A binder that settles on a helical surface of mixed charged and nonpolar side chains must displace water, fit the exposed shape and leave no buried polar group without a partner. Here that surface belongs to an archaeal transcriptional regulator of the PadR-like family, possibly a single domain of it, and the binder is a nanobody. All structures and binding effects described here, however reasonable, are computed and not measured.

Target sequence: MEEKLTKENLWLYILSILKERPAYPYEIGKLIEERFGWKPARVTAYMVMRSLRAKGYVRISVRRGEDTGKMRNYYEITESGIKLLEKGLQFLEKTLESLKGEHK

Starting nanobody: QVQLQESGGGLVQPGGSLRLSCAASGSTVSDYIMGWYRQDPGKGRELVALIKRDGSIAYAGSVKGRFTISRDNAKNTVYLEMSSLKPEDTAVYYCNAVNMDAMAFFEEFWGQGTQVTVSS

Numbering is sequential along each chain and follows no antibody scheme. The starting nanobody has no reliably modelled binding position. Each mutant is made from the best design so far and compared with it, and its edits are kept only if it does better.

The first mutant carries M100F and M103F, both in CDR3, and the predicted effect is positive. A defined complex appears. Binder Phe100 lies against target Asn9, Trp11, Leu12, Gly88, Phe91 and Leu92, while Phe103 covers target Met47 and Val48 and hydrogen-bonds to Lys55 through its backbone. Rigid rings probably fit these largely nonpolar patches better than flexible methionines. Both edits are carried forward.

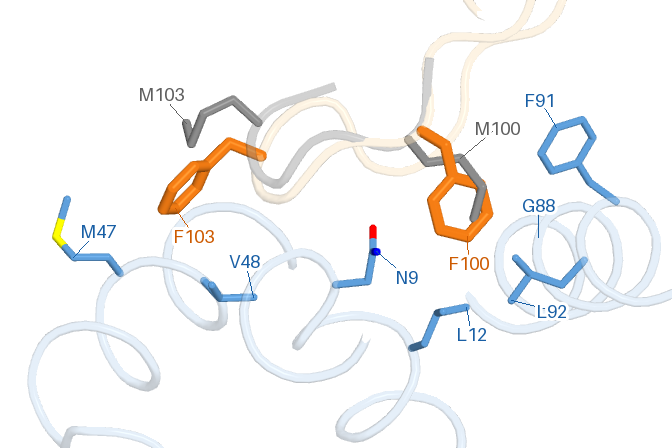
M100F and M103F, with old side chains gray, new ones orange and target residues, including Met47, Val48 and Phe91, blue. Throughout, dashed lines are the polar contacts of just the one model drawn; the text goes by what most predictions agree on, which may be fewer bonds.

With F100M, F105P and F106Y in CDR3, predicted affinity falls sharply and the defined complex is lost. Besides the ring at 100, this removes binder Phe105 from target Trp11, Ser51, Leu52, Lys55, Tyr57 and Leu84. It also adds a hydroxyl to Phe106, which rested on target Trp11, Lys87, Gly88 and Phe91. Any of these changes could be responsible.

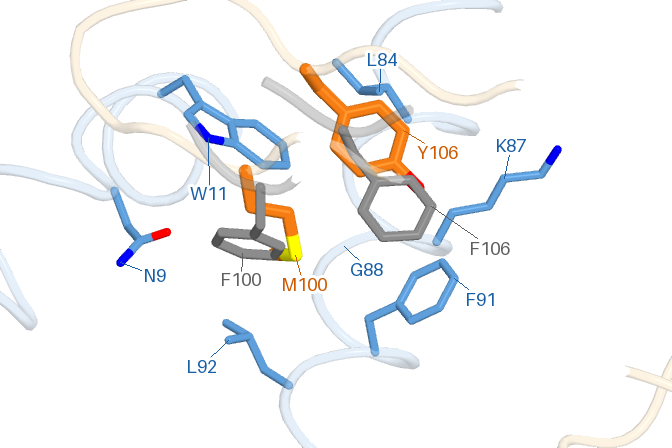
F100M and F106Y beside target Trp11, Lys87, Gly88 and Phe91.

Combining F100P with F106D is predicted to be severely damaging. Both binder rings that met target Trp11 and Phe91 are gone, and no convincing placement remains. Proline constrains the backbone, and aspartate is costly to bury, so neither seems suited to this aromatic surface.

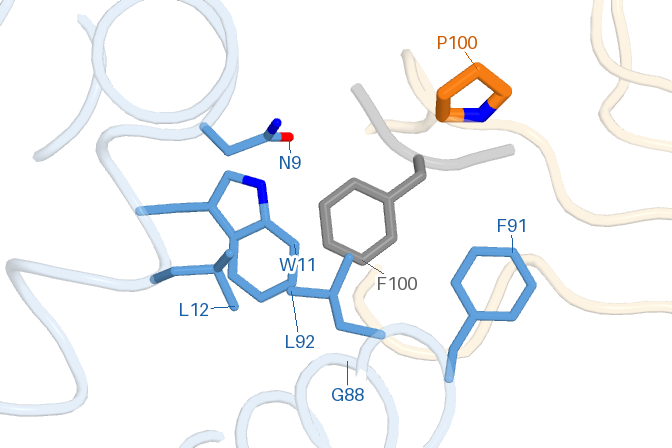
F100P, overlaid on the earlier design's pose, near target Trp11, Leu12 and Phe91.

The CDR3 edits F105L, E107Q and E108Q make the modelled interaction weaker. The binding position becomes uncertain. Neither binder glutamate had a steady contact, which points to the lost ring between target Trp11 and Tyr57, although removing the negative charges may also matter.

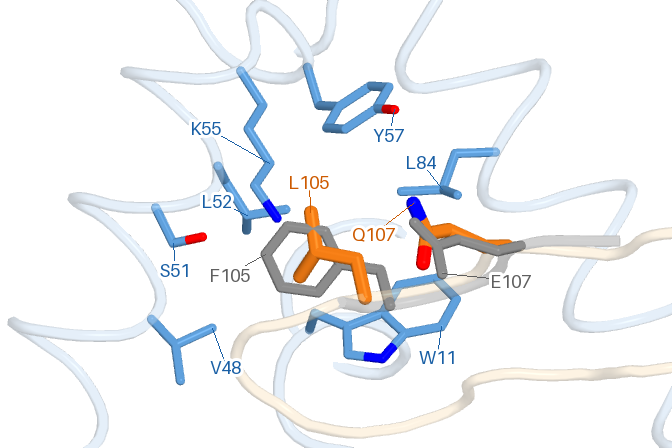
F105L and E107Q with target Trp11, Leu52, Lys55 and Tyr57.

For A58N in CDR2 together with F100L, the predicted effect is strongly negative. Binder Ala58 had touched target Leu99, a poor partner for a polar amide, and leucine lacks the flat face that Phe100 offered target Trp11 and Phe91. Either might explain why the complex no longer settles.

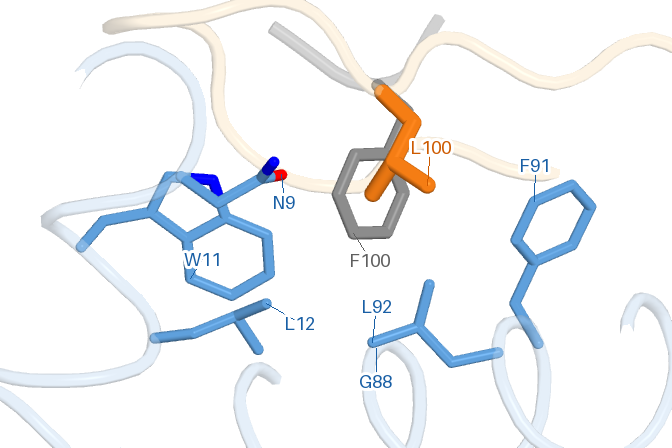
F100L among target Asn9, Trp11, Phe91 and Leu92.

Next come I57S in CDR2 and D101G and A104S in CDR3, and predicted affinity rises. The contacts do not explain the gain: binder position 57 still has no steady partner, 101 keeps its backbone hydrogen bond to target Trp11, and 104 still grazes target Lys55. Glycine may ease the bend of the loop. This becomes the best design so far.

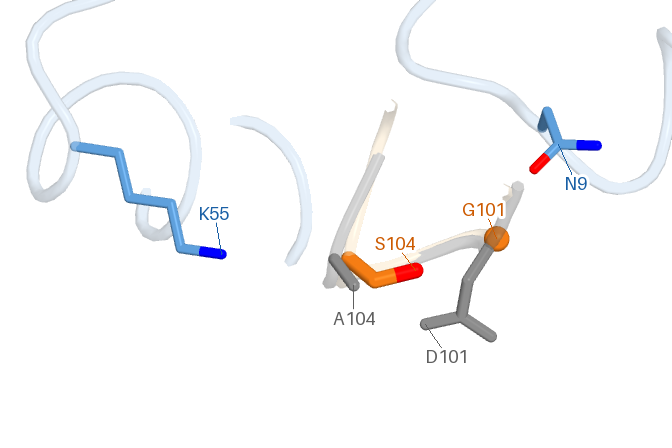
D101G and A104S with target Asn9 and Lys55.

A mutant with Y59T in CDR2, A102F and F106D gives a much weaker modelled interaction. Its placement is unresolved. Binder Tyr59 only brushed target Ser98, whereas Ala102 made a backbone hydrogen bond to target Asn9 that a bulky ring might disturb. Aspartate again replaces a ring against target Trp11 and Phe91.

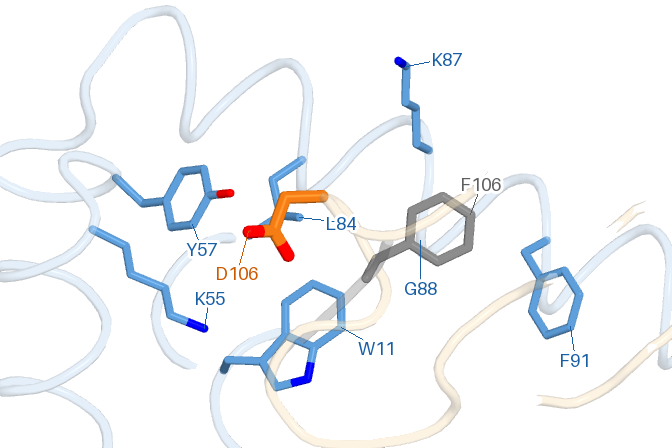
F106D, overlaid on the earlier design's pose, near target Trp11, Lys87 and Phe91.

When T28S in CDR1 joins A58G and F105P, predicted affinity drops steeply. No reliable complex forms. Binder Thr28 had no lasting contact and Ala58 met only target Leu99, so the likeliest cause is proline, which cannot span the surface from target Trp11 to Leu84 as Phe105 did.

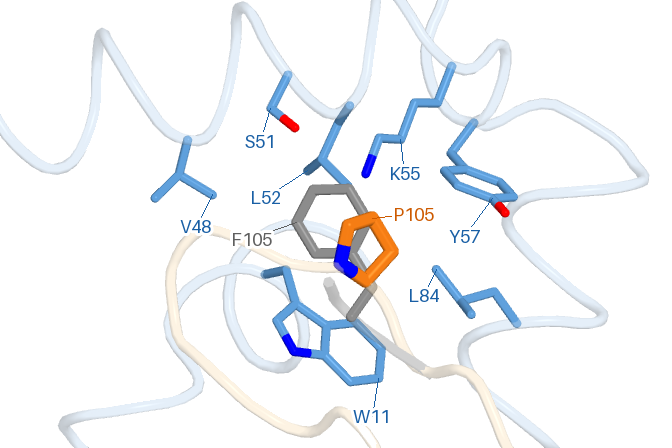
F105P amid target Trp11, Leu52, Tyr57 and Leu84.

The CDR3 pair V98R and F100L is predicted to be highly damaging. Binder Val98 and Phe100 both leaned on target Phe91. A long, charged side chain beside a shrunken nonpolar one probably covers that ring poorly, and the model finds no consistent binding position.

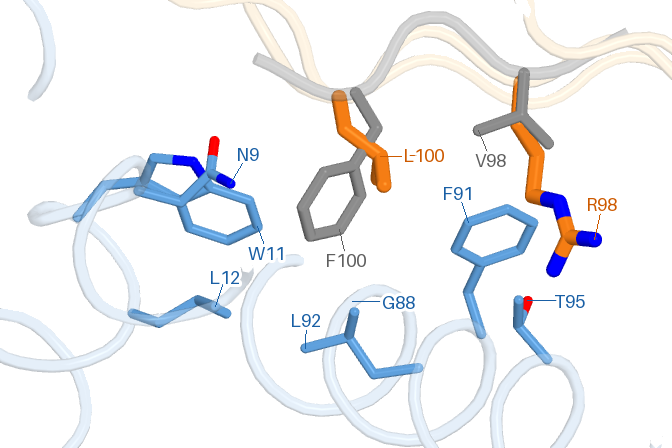
V98R and F100L, overlaid on the earlier design's pose, near target Trp11, Phe91 and Thr95.

Introducing L50H in CDR2 with F105M has a strongly negative predicted effect. The complex is again ill defined. Binder Leu50, which sat against target Thr95, becomes more polar, and methionine supplies nonpolar bulk at 105 without the ring shape that this site may need.

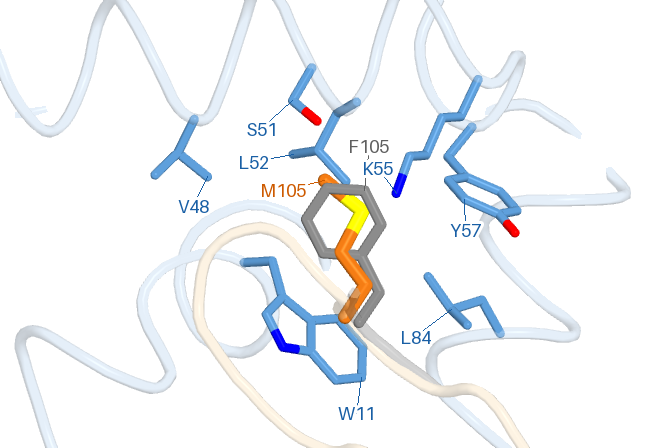
F105M with target Trp11, Ser51, Leu52 and Tyr57.

With A58G and F100W, the modelled interaction gets stronger. Binder Trp100 keeps the contacts with target Trp11, Gly88, Phe91 and Leu92 and now hydrogen-bonds to Asn9, while Gly58 only skims target Leu99. Binder Arg53 gains a salt bridge to target Glu8, and Ala102 trades its bond to Asn9 for contact with target Lys7. The indole, a broad ring with a hydrogen-bond donor, plausibly drives the gain, though it is not tested alone. Both edits are kept.

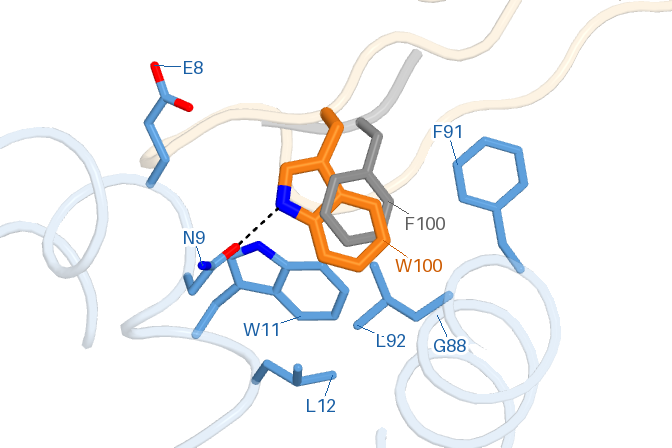
F100W with target Glu8, Asn9, Trp11 and Phe91.

After G101T and F103K, predicted affinity falls a long way. Binder Thr101 loses the backbone bond to target Trp11 and merely grazes it and Glu8. Lys103 keeps the backbone bond to target Lys55 but leaves Met47 and Val48, and the binder's Arg53 salt bridge disappears. Branching at 101 may distort the loop, and lysine is probably a poor cover for a nonpolar patch.

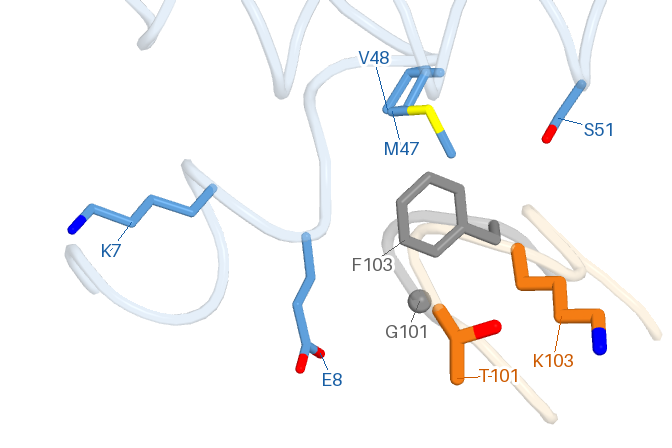
G101T and F103K near target Glu8, Met47 and Val48.

The adjacent edits F103L, S104L and F105P are predicted to be very damaging. They strip the binder rings from target Met47 and Val48 and from the Trp11 site, and add bulk beside target Lys55. No dependable placement survives, suggesting that nonpolar character alone is not enough.

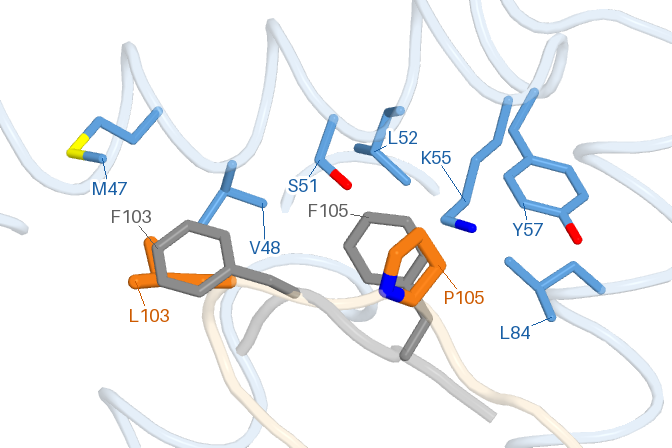
F103L and F105P with target Met47, Val48, Leu52 and Tyr57.

In CDR2, L50S and G58S leave the modelled interaction far weaker. The serines hold neither target Thr95 nor Leu99. Binder Ile33 also leaves target Phe91 and Arg53 loses its salt bridge, though Ala102 gains a backbone bond to target Glu8. With CDR3 unedited, the result suggests that support from the other loops matters.

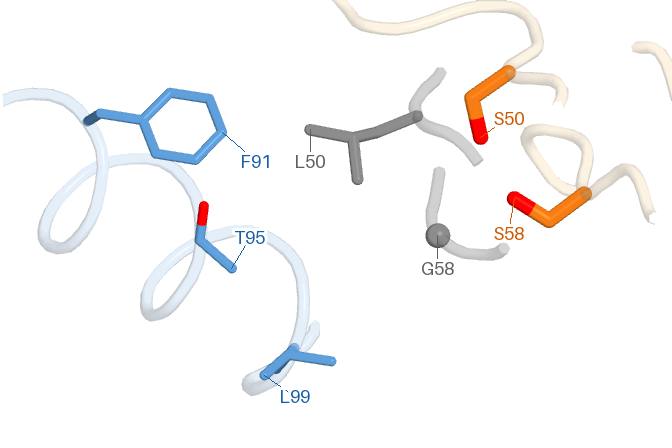
L50S and G58S facing target Phe91, Thr95 and Leu99.

The predicted effect of I33M in CDR1 with A102G and F103T is heavily negative. Binder Met33 still reaches target Phe91, but Gly102 lets go of target Lys7, and Thr103 gives up Met47 and Val48 and scarcely meets Lys55. Binder Gly101 loses its bond to target Trp11 and Phe105 its contact with Lys55, as if smaller side chains loosen the whole loop.

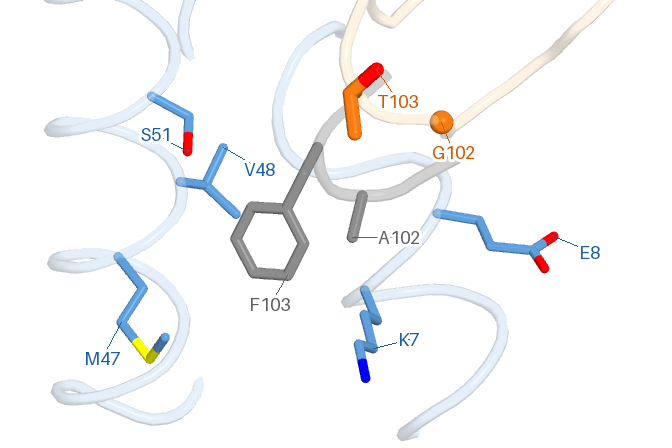
A102G and F103T near target Lys7, Met47 and Val48.

With I33Q, S57A and E107W, predicted affinity falls greatly and the binding position becomes uncertain. Binder Ser57 by now lightly touched target Leu99, and Glu107 had no steady partner. A polar glutamine against target Phe91, where isoleucine and methionine both made contact, may be at fault, as may the added bulk at 107.

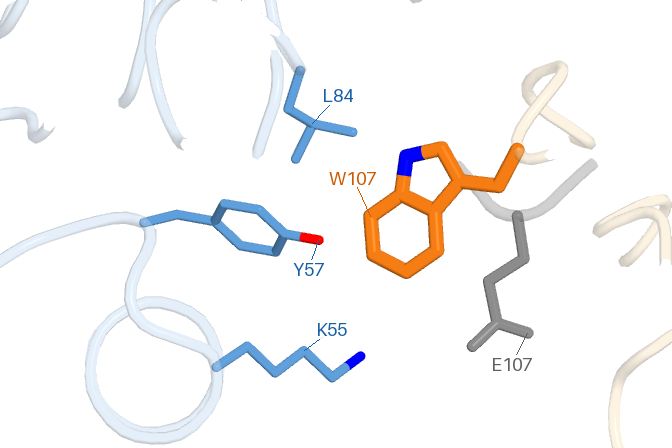
E107W near target Lys55, Tyr57 and Leu84.

The best design overall carries I57S, A58G, M100W, D101G, M103F and A104S. Its predicted binding is far better than that of the starting nanobody, and its interface is modelled with moderate confidence.

Final nanobody: QVQLQESGGGLVQPGGSLRLSCAASGSTVSDYIMGWYRQDPGKGRELVALIKRDGSSGYAGSVKGRFTISRDNAKNTVYLEMSSLKPEDTAVYYCNAVNWGAFSFFEEFWGQGTQVTVSS

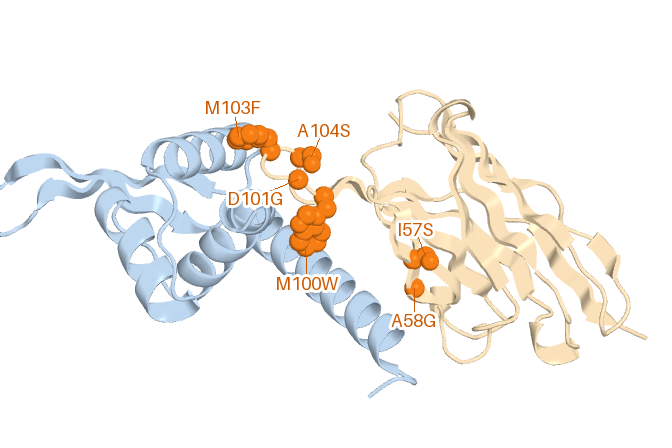
The final complex, with the target pale blue, the binder pale orange and side chains that differ from the start as orange spheres.

Because every mutant combines edits, preferences at single positions remain inferences. The predictions favor an aromatic CDR3: tryptophan at binder position 100 against target Trp11 and Phe91, with a hydrogen bond to Asn9, and phenylalanines at 103 over Met47 and Val48, at 105 between Trp11 and Tyr57, and at 106 beside Trp11 and Phe91. Glycine at 101 and alanine at 102 suit the turn between these rings. Around this core they favor nonpolar binder residues, with Ile33 and Val98 on target Phe91, Leu50 on Thr95 and framework Leu47 on Ser98, plus binder Arg53 paired with target Glu8. They disfavor replacing the rings with aliphatic, charged or proline residues, crowding the turn, and making the supporting nonpolar positions polar.